# A helical minibinder against holo-[acyl-carrier-protein] synthase

Let us begin with a tryptophan. It sits on a loop of our target, holo-[acyl-carrier-protein] synthase, offering a broad aromatic face beside helices that mix hydrophobic and charged side chains. Opposite it lies a minibinder of 64 residues. Every structure and outcome we discuss is computed, so experiments might tell a different story.

The target sequence: MSGQLVSIGTDIIECVRIAQMIEKHGEIFLQRVFTPREIQYCSSRKAATQHYAGRWAAKEAVLKVLGTGWAKGIQWTDIEVINEVSGAPTLTMHGKAAEIARERGIREVMLSISHCRGYATAFASGIT

The starting binder: GLTRRQRQIVAFLLHLIGMYTEDLEYAIRQFEENPGGREAWRAKIEEILSALDDLTDQLEEVIS

The predicted pose of the binder on its target:
């Protein structure tokens, strides 16, 4: 049987925390946490902060799927969230995060992101 | 001494450490006060400690 669910991760973040990071640190924050494609997408949106918060939550949720936390050389930018034309988020992993996923037999990570008033949430599922 | 960019990165990392420290204090309080959610709050505490360890490593890299 292929495609077994082997791990899940969730996260929630207050949008105001992301807004404060953007306000105080600008490109230092953005470039250390988000890829250029993520920045281009999020900054183009009217509610940019909500979109950044969603990606933050997604990266945290995916780390939980991998089971390692942020240690072991994983960069925030190793976990990249791209929106399709439909608006659906998809996940691409790079670098150390991709290596760990392979070592754990995770072929795919499915992702869901939501925004509500003041918060962003994400849910990630690891599939073999 | 640190360059201007290094000082900006340090300020960002310290802000992020502060944010996770607040989350840690909250999670510890929930772990102590919420017996029905203890395992979930323990997992949350472990996640936060991992993030703080990583941020400390990043800070050391910038200032070394």

Binder helix 1 runs along target R17, M21, H25 and I28, while helix 2 faces target K64 and that tryptophan, W70. Each trial makes replacements in the best binder so far, which we call the parent, and is compared with it.

## Helix 1 and the patch around target I28

Trial 1 is I9V/F12Y, and predicted binding is reduced. In the parent, binder F12 nestles among target M21, H25, I28, F29 and R32, while binder I9 just brushes target I28 and R32. The variant cannot be placed reliably. A hydroxyl may be costly to bury at position 12, but we cannot separate the two replacements.

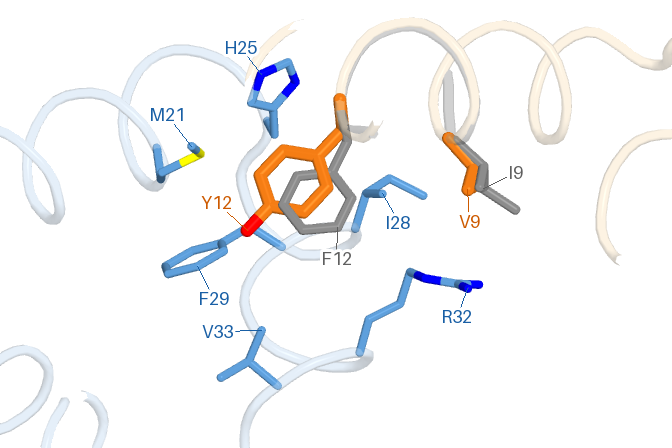
I9V/F12Y overlaid on the parent's pose near target M21, H25, I28, F29 and R32, with old side chains gray, new ones orange and target residues blue. Only one of the repeated predictions is pictured each time, with dashes for its possible hydrogen bonds; the text counts only contacts that most of the models share.

With Q8V/I9M, trial 2, predicted affinity is lower. Binder Q8 originally rests against target I28, with binder I9 at the margin of the same patch. Branched valine might suit the helix less well than glutamine, although the modelled arrangement is too uncertain to tell us.

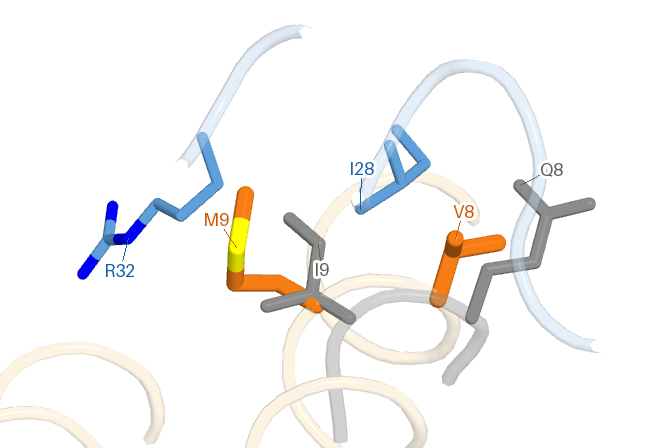
Q8V/I9M beside target I28 and R32.

Trial 3, I9R/D23T, is less likely to bind, by the model. It removes the carboxylate through which binder D23 pairs with target R17, and introduces a positive charge near target R32. Either could hurt, and there is no dependable structure to decide between them.

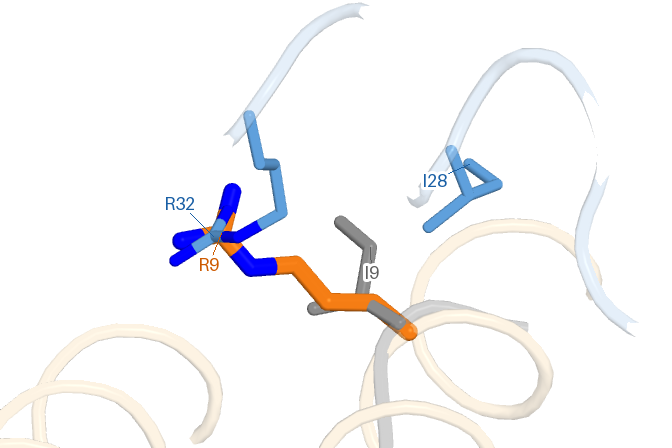
I9R superimposed on the parent's pose, with target I28 and R32.

## Helix 2 and the target's W70 loop

Trial 4 makes E47S/A51Y, and predicted binding is essentially unchanged. Binder E47 has a salt bridge to target K64, whereas serine finds no lasting partner. Binder A51 hardly reaches target W70, whereas tyrosine lies against both W70 and E60 on the target and hydrogen-bonds to the latter. A loss and a gain may cancel, and we keep the starting design.

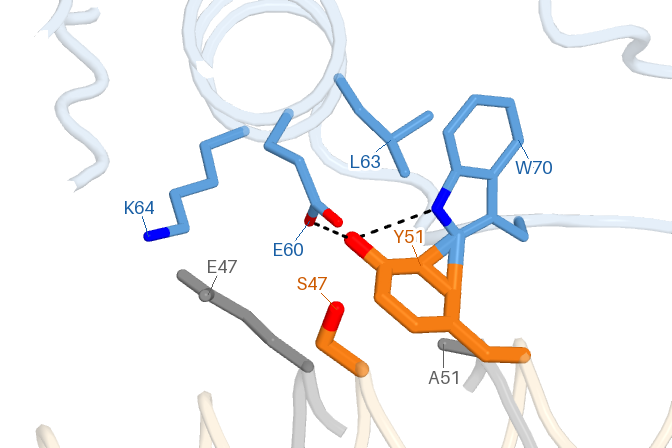
E47S/A51Y among target E60, L63, K64 and W70.

In trial 5, E47F alone, computed binding goes down. Phenylalanine cannot keep the salt bridge to target K64, and the model offers no trustworthy placement in which to look for compensating contacts.

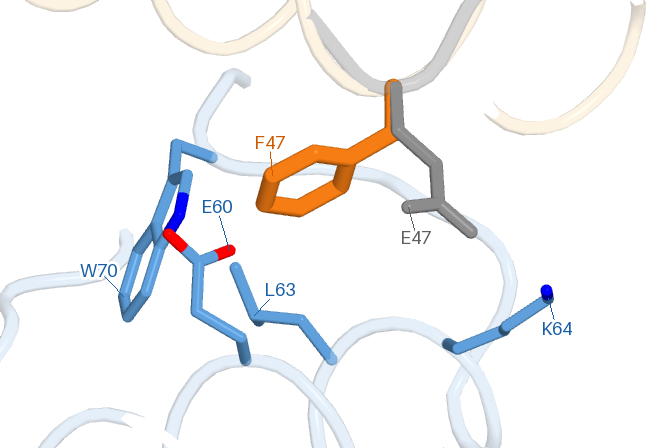
E47F laid onto the parent's pose near target E60, L63, K64 and W70.

Trial 6 is D54Y, and predicted affinity is much higher. Binder D54 already leans on target W70. Tyrosine keeps that contact, adds packing against target I74 and hydrogen-bonds to its backbone. The benefit may come from these additions, from removing a charge beside a hydrophobic surface, or both. It comes despite losses elsewhere: binder H15, M19 and K44 part from target K24, M21 and D11, respectively. This variant becomes the parent.

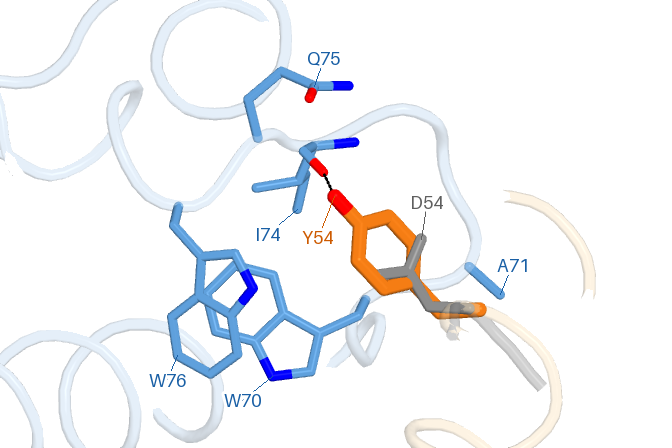
D54Y with target W70, A71, I74, Q75 and W76.

Trial 7 combines E47F/Y54N, and the modelled interface improves. In place of the salt bridge, binder F47 spreads its ring across target E60, L63, K64, G69 and W70. Remember that even charged residues have carbon segments for a ring to rest on. Binder N54 gives up packing on target I74 but keeps the backbone hydrogen bond and the contact with target W70. Binder I9 and S50 also settle against target R32 and W70, respectively.

Notice that E47F fares differently here than in trial 5. Its effect appears to depend on position 54, perhaps because an uncharged residue there helps seat the helix. Both replacements go forward.

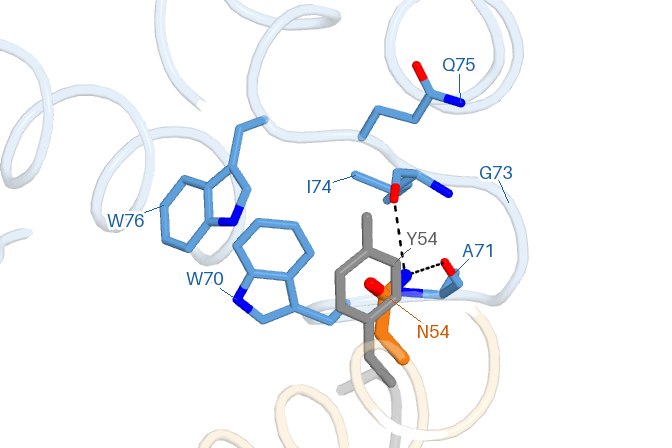
Y54N beside target W70, G73, I74 and W76.

## The margin of helix 1 and the hollow beside target K64

R5E, trial 8, leaves predicted binding about the same. Binder R5, early in helix 1, only grazes target I28 and Q31, and glutamate makes no persistent contact. This position seems too peripheral for a charge reversal to matter, and the parent stands.

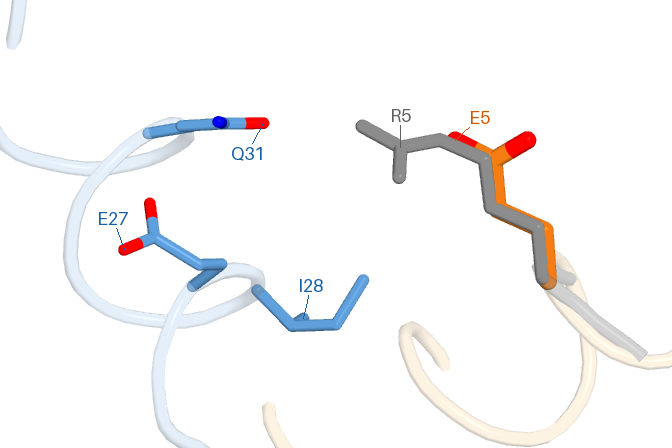
R5E near target E27, I28 and Q31.

With A11Y/F47Q in trial 9, the modelled interface deteriorates. Binder position 11 skims target H25 with either side chain. Binder Q47 hydrogen-bonds to target E60, including its backbone, and still touches target K64, but the ring's contacts with target L63, G69 and W70 disappear. Elsewhere, binder Y20 meets target W56 and binder K44 regains its salt bridge to target D11. These gains apparently cannot repay the lost packing.

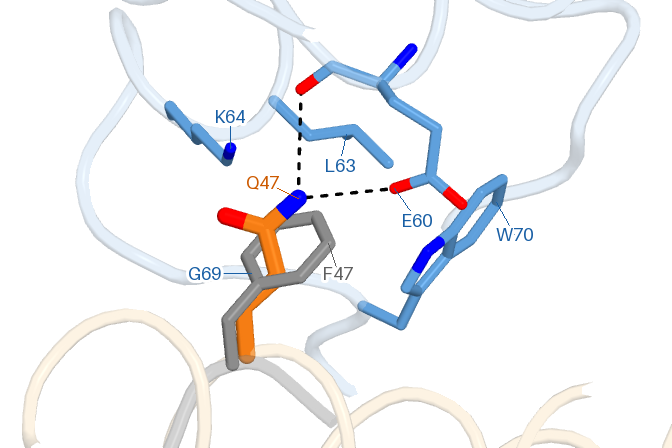
F47Q among target E60, L63, K64, G69 and W70.

Trial 10 is F12Y/D57N, and computed binding goes down sharply. Binder Y12 touches the same target residues as phenylalanine, while position 57 on helix 2 loses only a glancing contact with target K72. Those local contacts do not explain so large a drop. However, binder I9 leaves target R32, and binder N54 loses its hydrogen bond to target I74. One reading is that the added hydroxyl disturbs how the whole binder sits, though D57N may contribute.

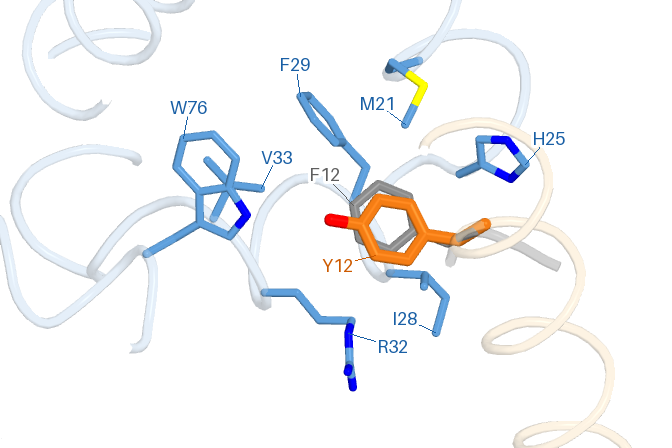
F12Y surrounded by target M21, H25, I28, F29, R32 and W76.

For trial 11, R5T/F47E, predicted affinity is far lower. Binder T5 has no stable partner, and we have already seen position 5 tolerate that. Suspicion therefore falls on binder E47, which restores the salt bridge to target K64 but surrenders the rest of the ring's packing.

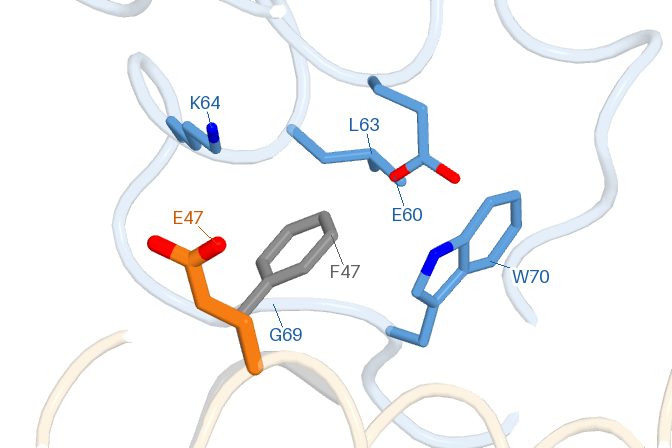
F47E with target E60, L63, K64, G69 and W70.

## Side chains facing target M21 and K64

Trial 12 makes L16A, and predicted binding is effectively unchanged. Binder L16, midway along helix 1, contacts target M21 and W56, while alanine scarcely reaches that methionine. Other side chains seem to compensate: binder F12 trades target I28 for W76, binder L55 also reaches target W76, and binder Y20 meets target W56. The parent keeps its leucine.

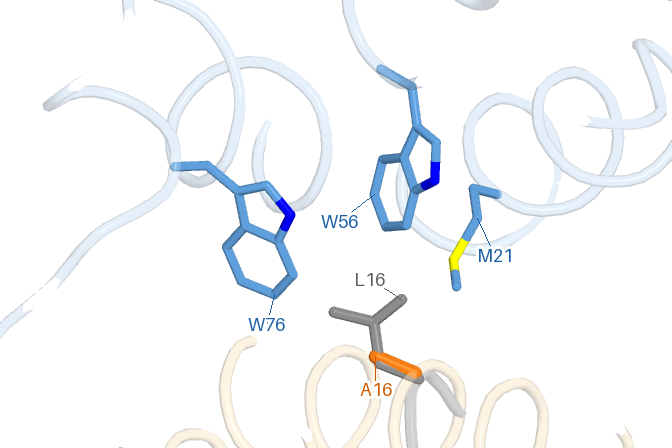
L16A facing target M21, W56 and W76.

In trial 13, F47R, predicted binding is greatly reduced. Arginine retains packing only against target K64, and brings its own positive charge close to that lysine. Because this replacement comes alone, we can assign the effect to binder position 47, where lost hydrophobic contact and repulsion probably act together.

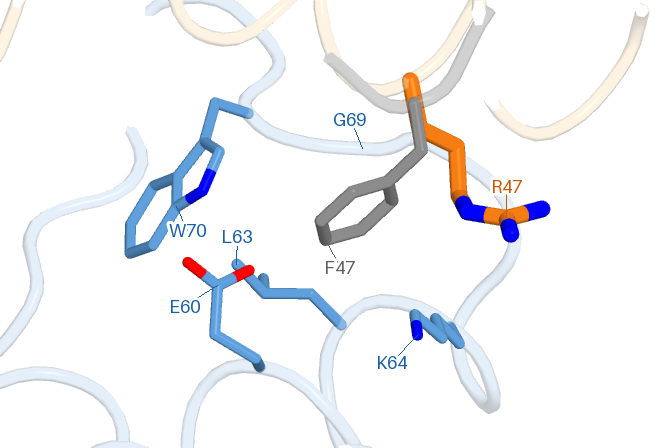
F47R beside target E60, L63, K64, G69 and W70.

Trial 14, Q8N/F47R, is much less likely to bind, by the model. It shortens the binder side chain lying on target I28 and again removes the ring beside target K64. No convincing complex emerges. F47R could account for the drop by itself, so we learn little about Q8N.

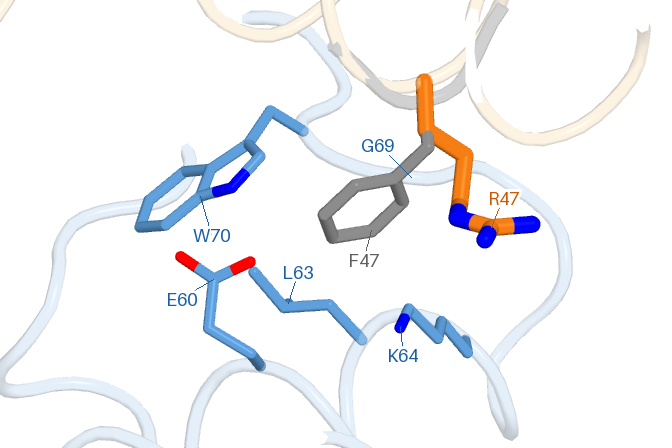
F47R overlaid on the parent's pose, with target L63, K64 and W70.

## From target K64 and W70 across to R17

Trial 15 brings K44E/N54M, and predicted binding is improved. In the parent, binder K44 on helix 2 sits near another positive charge, target K64. Glutamate turns that into a salt bridge, although it now lies near the negative target D11. Binder M54 stays against target W70 but gives up the hydrogen bond to target I74. Meanwhile, binder Y20 gains contact with target W56, and binder I9 loses target R32. The charge reversal is a plausible cause, but it is not tested alone. Both replacements enter the parent.

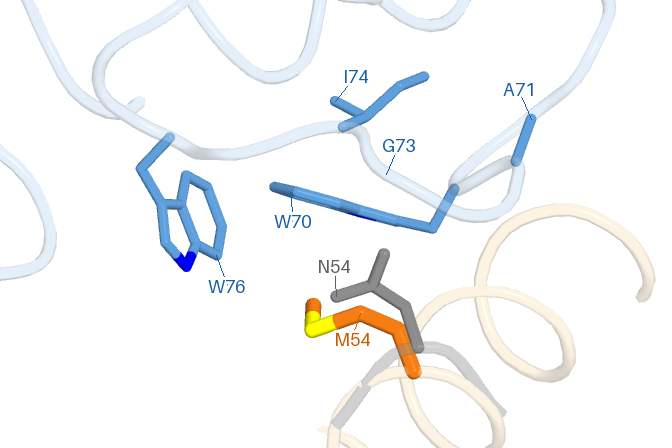
N54M near target W70, A71, I74 and W76.

With A11P/A51R, trial 16, the modelled interface deteriorates severely. Binder A51 rests on target W70; arginine keeps that contact, reaches target W76 and forms a salt bridge with target E60. Yet binder F47 and S50 lose their packing on target W70, and binder Y20 leaves target W56. Arginine may be crowding out its neighbours. Binder P11, like alanine, only brushes target H25, but proline lacks the backbone NH that a helix uses for hydrogen bonding, so it may also destabilize helix 1.

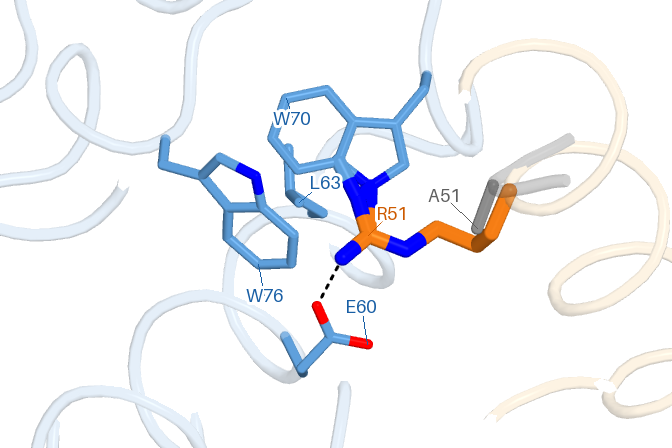
A51R among target E60, L63, W70 and W76.

Trial 17 is Y26R/M54N, and predicted affinity holds roughly level. Binder position 26 on helix 1 has no consistent target partner in either form. Binder N54 recovers the hydrogen bond to target I74, and binder I9 returns to target R32 as binder Y20 leaves target W56. Asparagine and methionine thus look comparable, which points indirectly to K44E as the source of the gain in trial 15. We keep the parent.

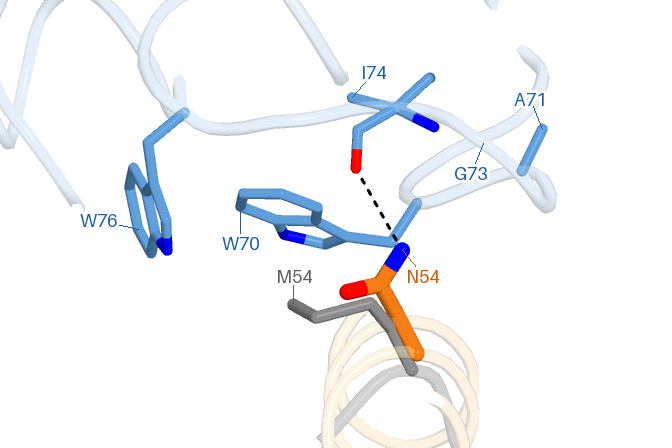
M54N beside target W70, G73, I74 and W76.

In trial 18, M19F/A51V, computed binding goes down steeply. Binder M19 on helix 1 lies against target R17 and W56. Phenylalanine keeps the packing and backbone hydrogen bond with that arginine, but exchanges target W56 for I13 and M21. Binder V51 still touches target W70, while binder S50 no longer packs there. A rigid ring may fit less well than flexible methionine, or branched valine may disturb helix 2; the pair leaves this unresolved.

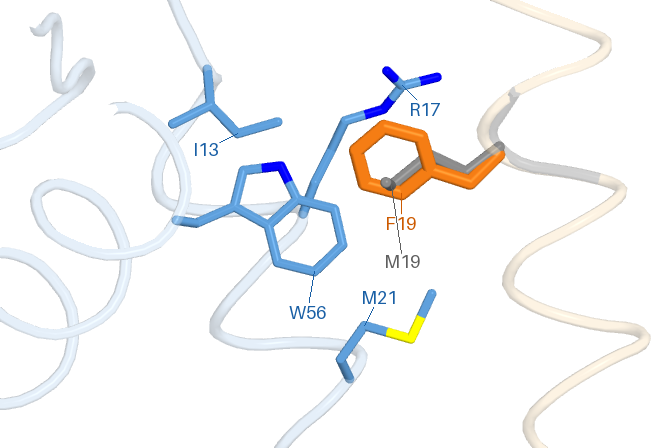
M19F with target I13, R17, M21 and W56.

## The whole interface

The best design overall comes from trial 15. It carries K44E/E47F/D54M relative to the start, and its predicted affinity is much higher, with a confidently modelled interface.

Its sequence: GLTRRQRQIVAFLLHLIGMYTEDLEYAIRQFEENPGGREAWRAEIEFILSALDMLTDQLEEVIS

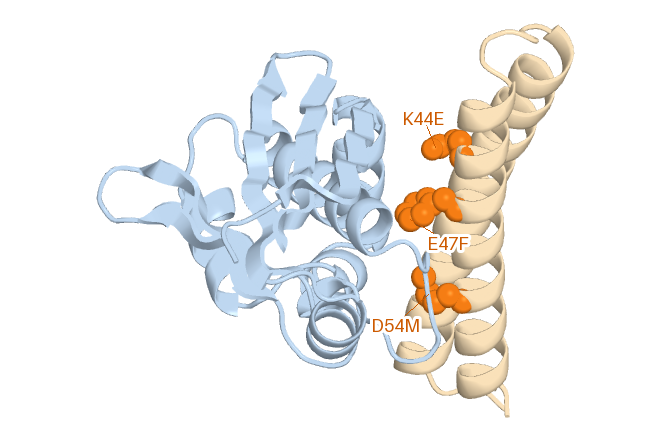
The whole final complex, with the target pale blue, the binder pale orange and the side chains of K44E/E47F/D54M as orange spheres.

So what does this target want from a binder? On helix 2, the predictions favor phenylalanine at position 47, covering the surface around target L63, K64 and W70, provided position 54 is uncharged. Tyrosine, asparagine and methionine at 54 all appear in improved designs, the latter two alongside that phenylalanine. Binder S50 and A51 complete the contact with target W70, and less direct evidence supports glutamate at 44, opposite target K64.

On helix 1, the favored designs keep F12 in the patch around target M21 and F29, and M19 against target R17 and W56. They also retain binder H15 and Y20 as hydrogen-bond partners for target H25 and E60, and the binder's acidic E22 and D23 beside target R17, though none of these is tested alone. Binder positions 5, 16 and 26 tolerate glutamate, alanine and arginine, respectively.

The predictions disfavor exchanging the established ring at 47 for a polar or charged side chain. Paired replacements also advise caution with tyrosine at 12, proline within helix 1, phenylalanine at 19, and arginine or valine at 51. In these models, an added salt bridge or hydrogen bond is a poor bargain when it costs packing against target W70.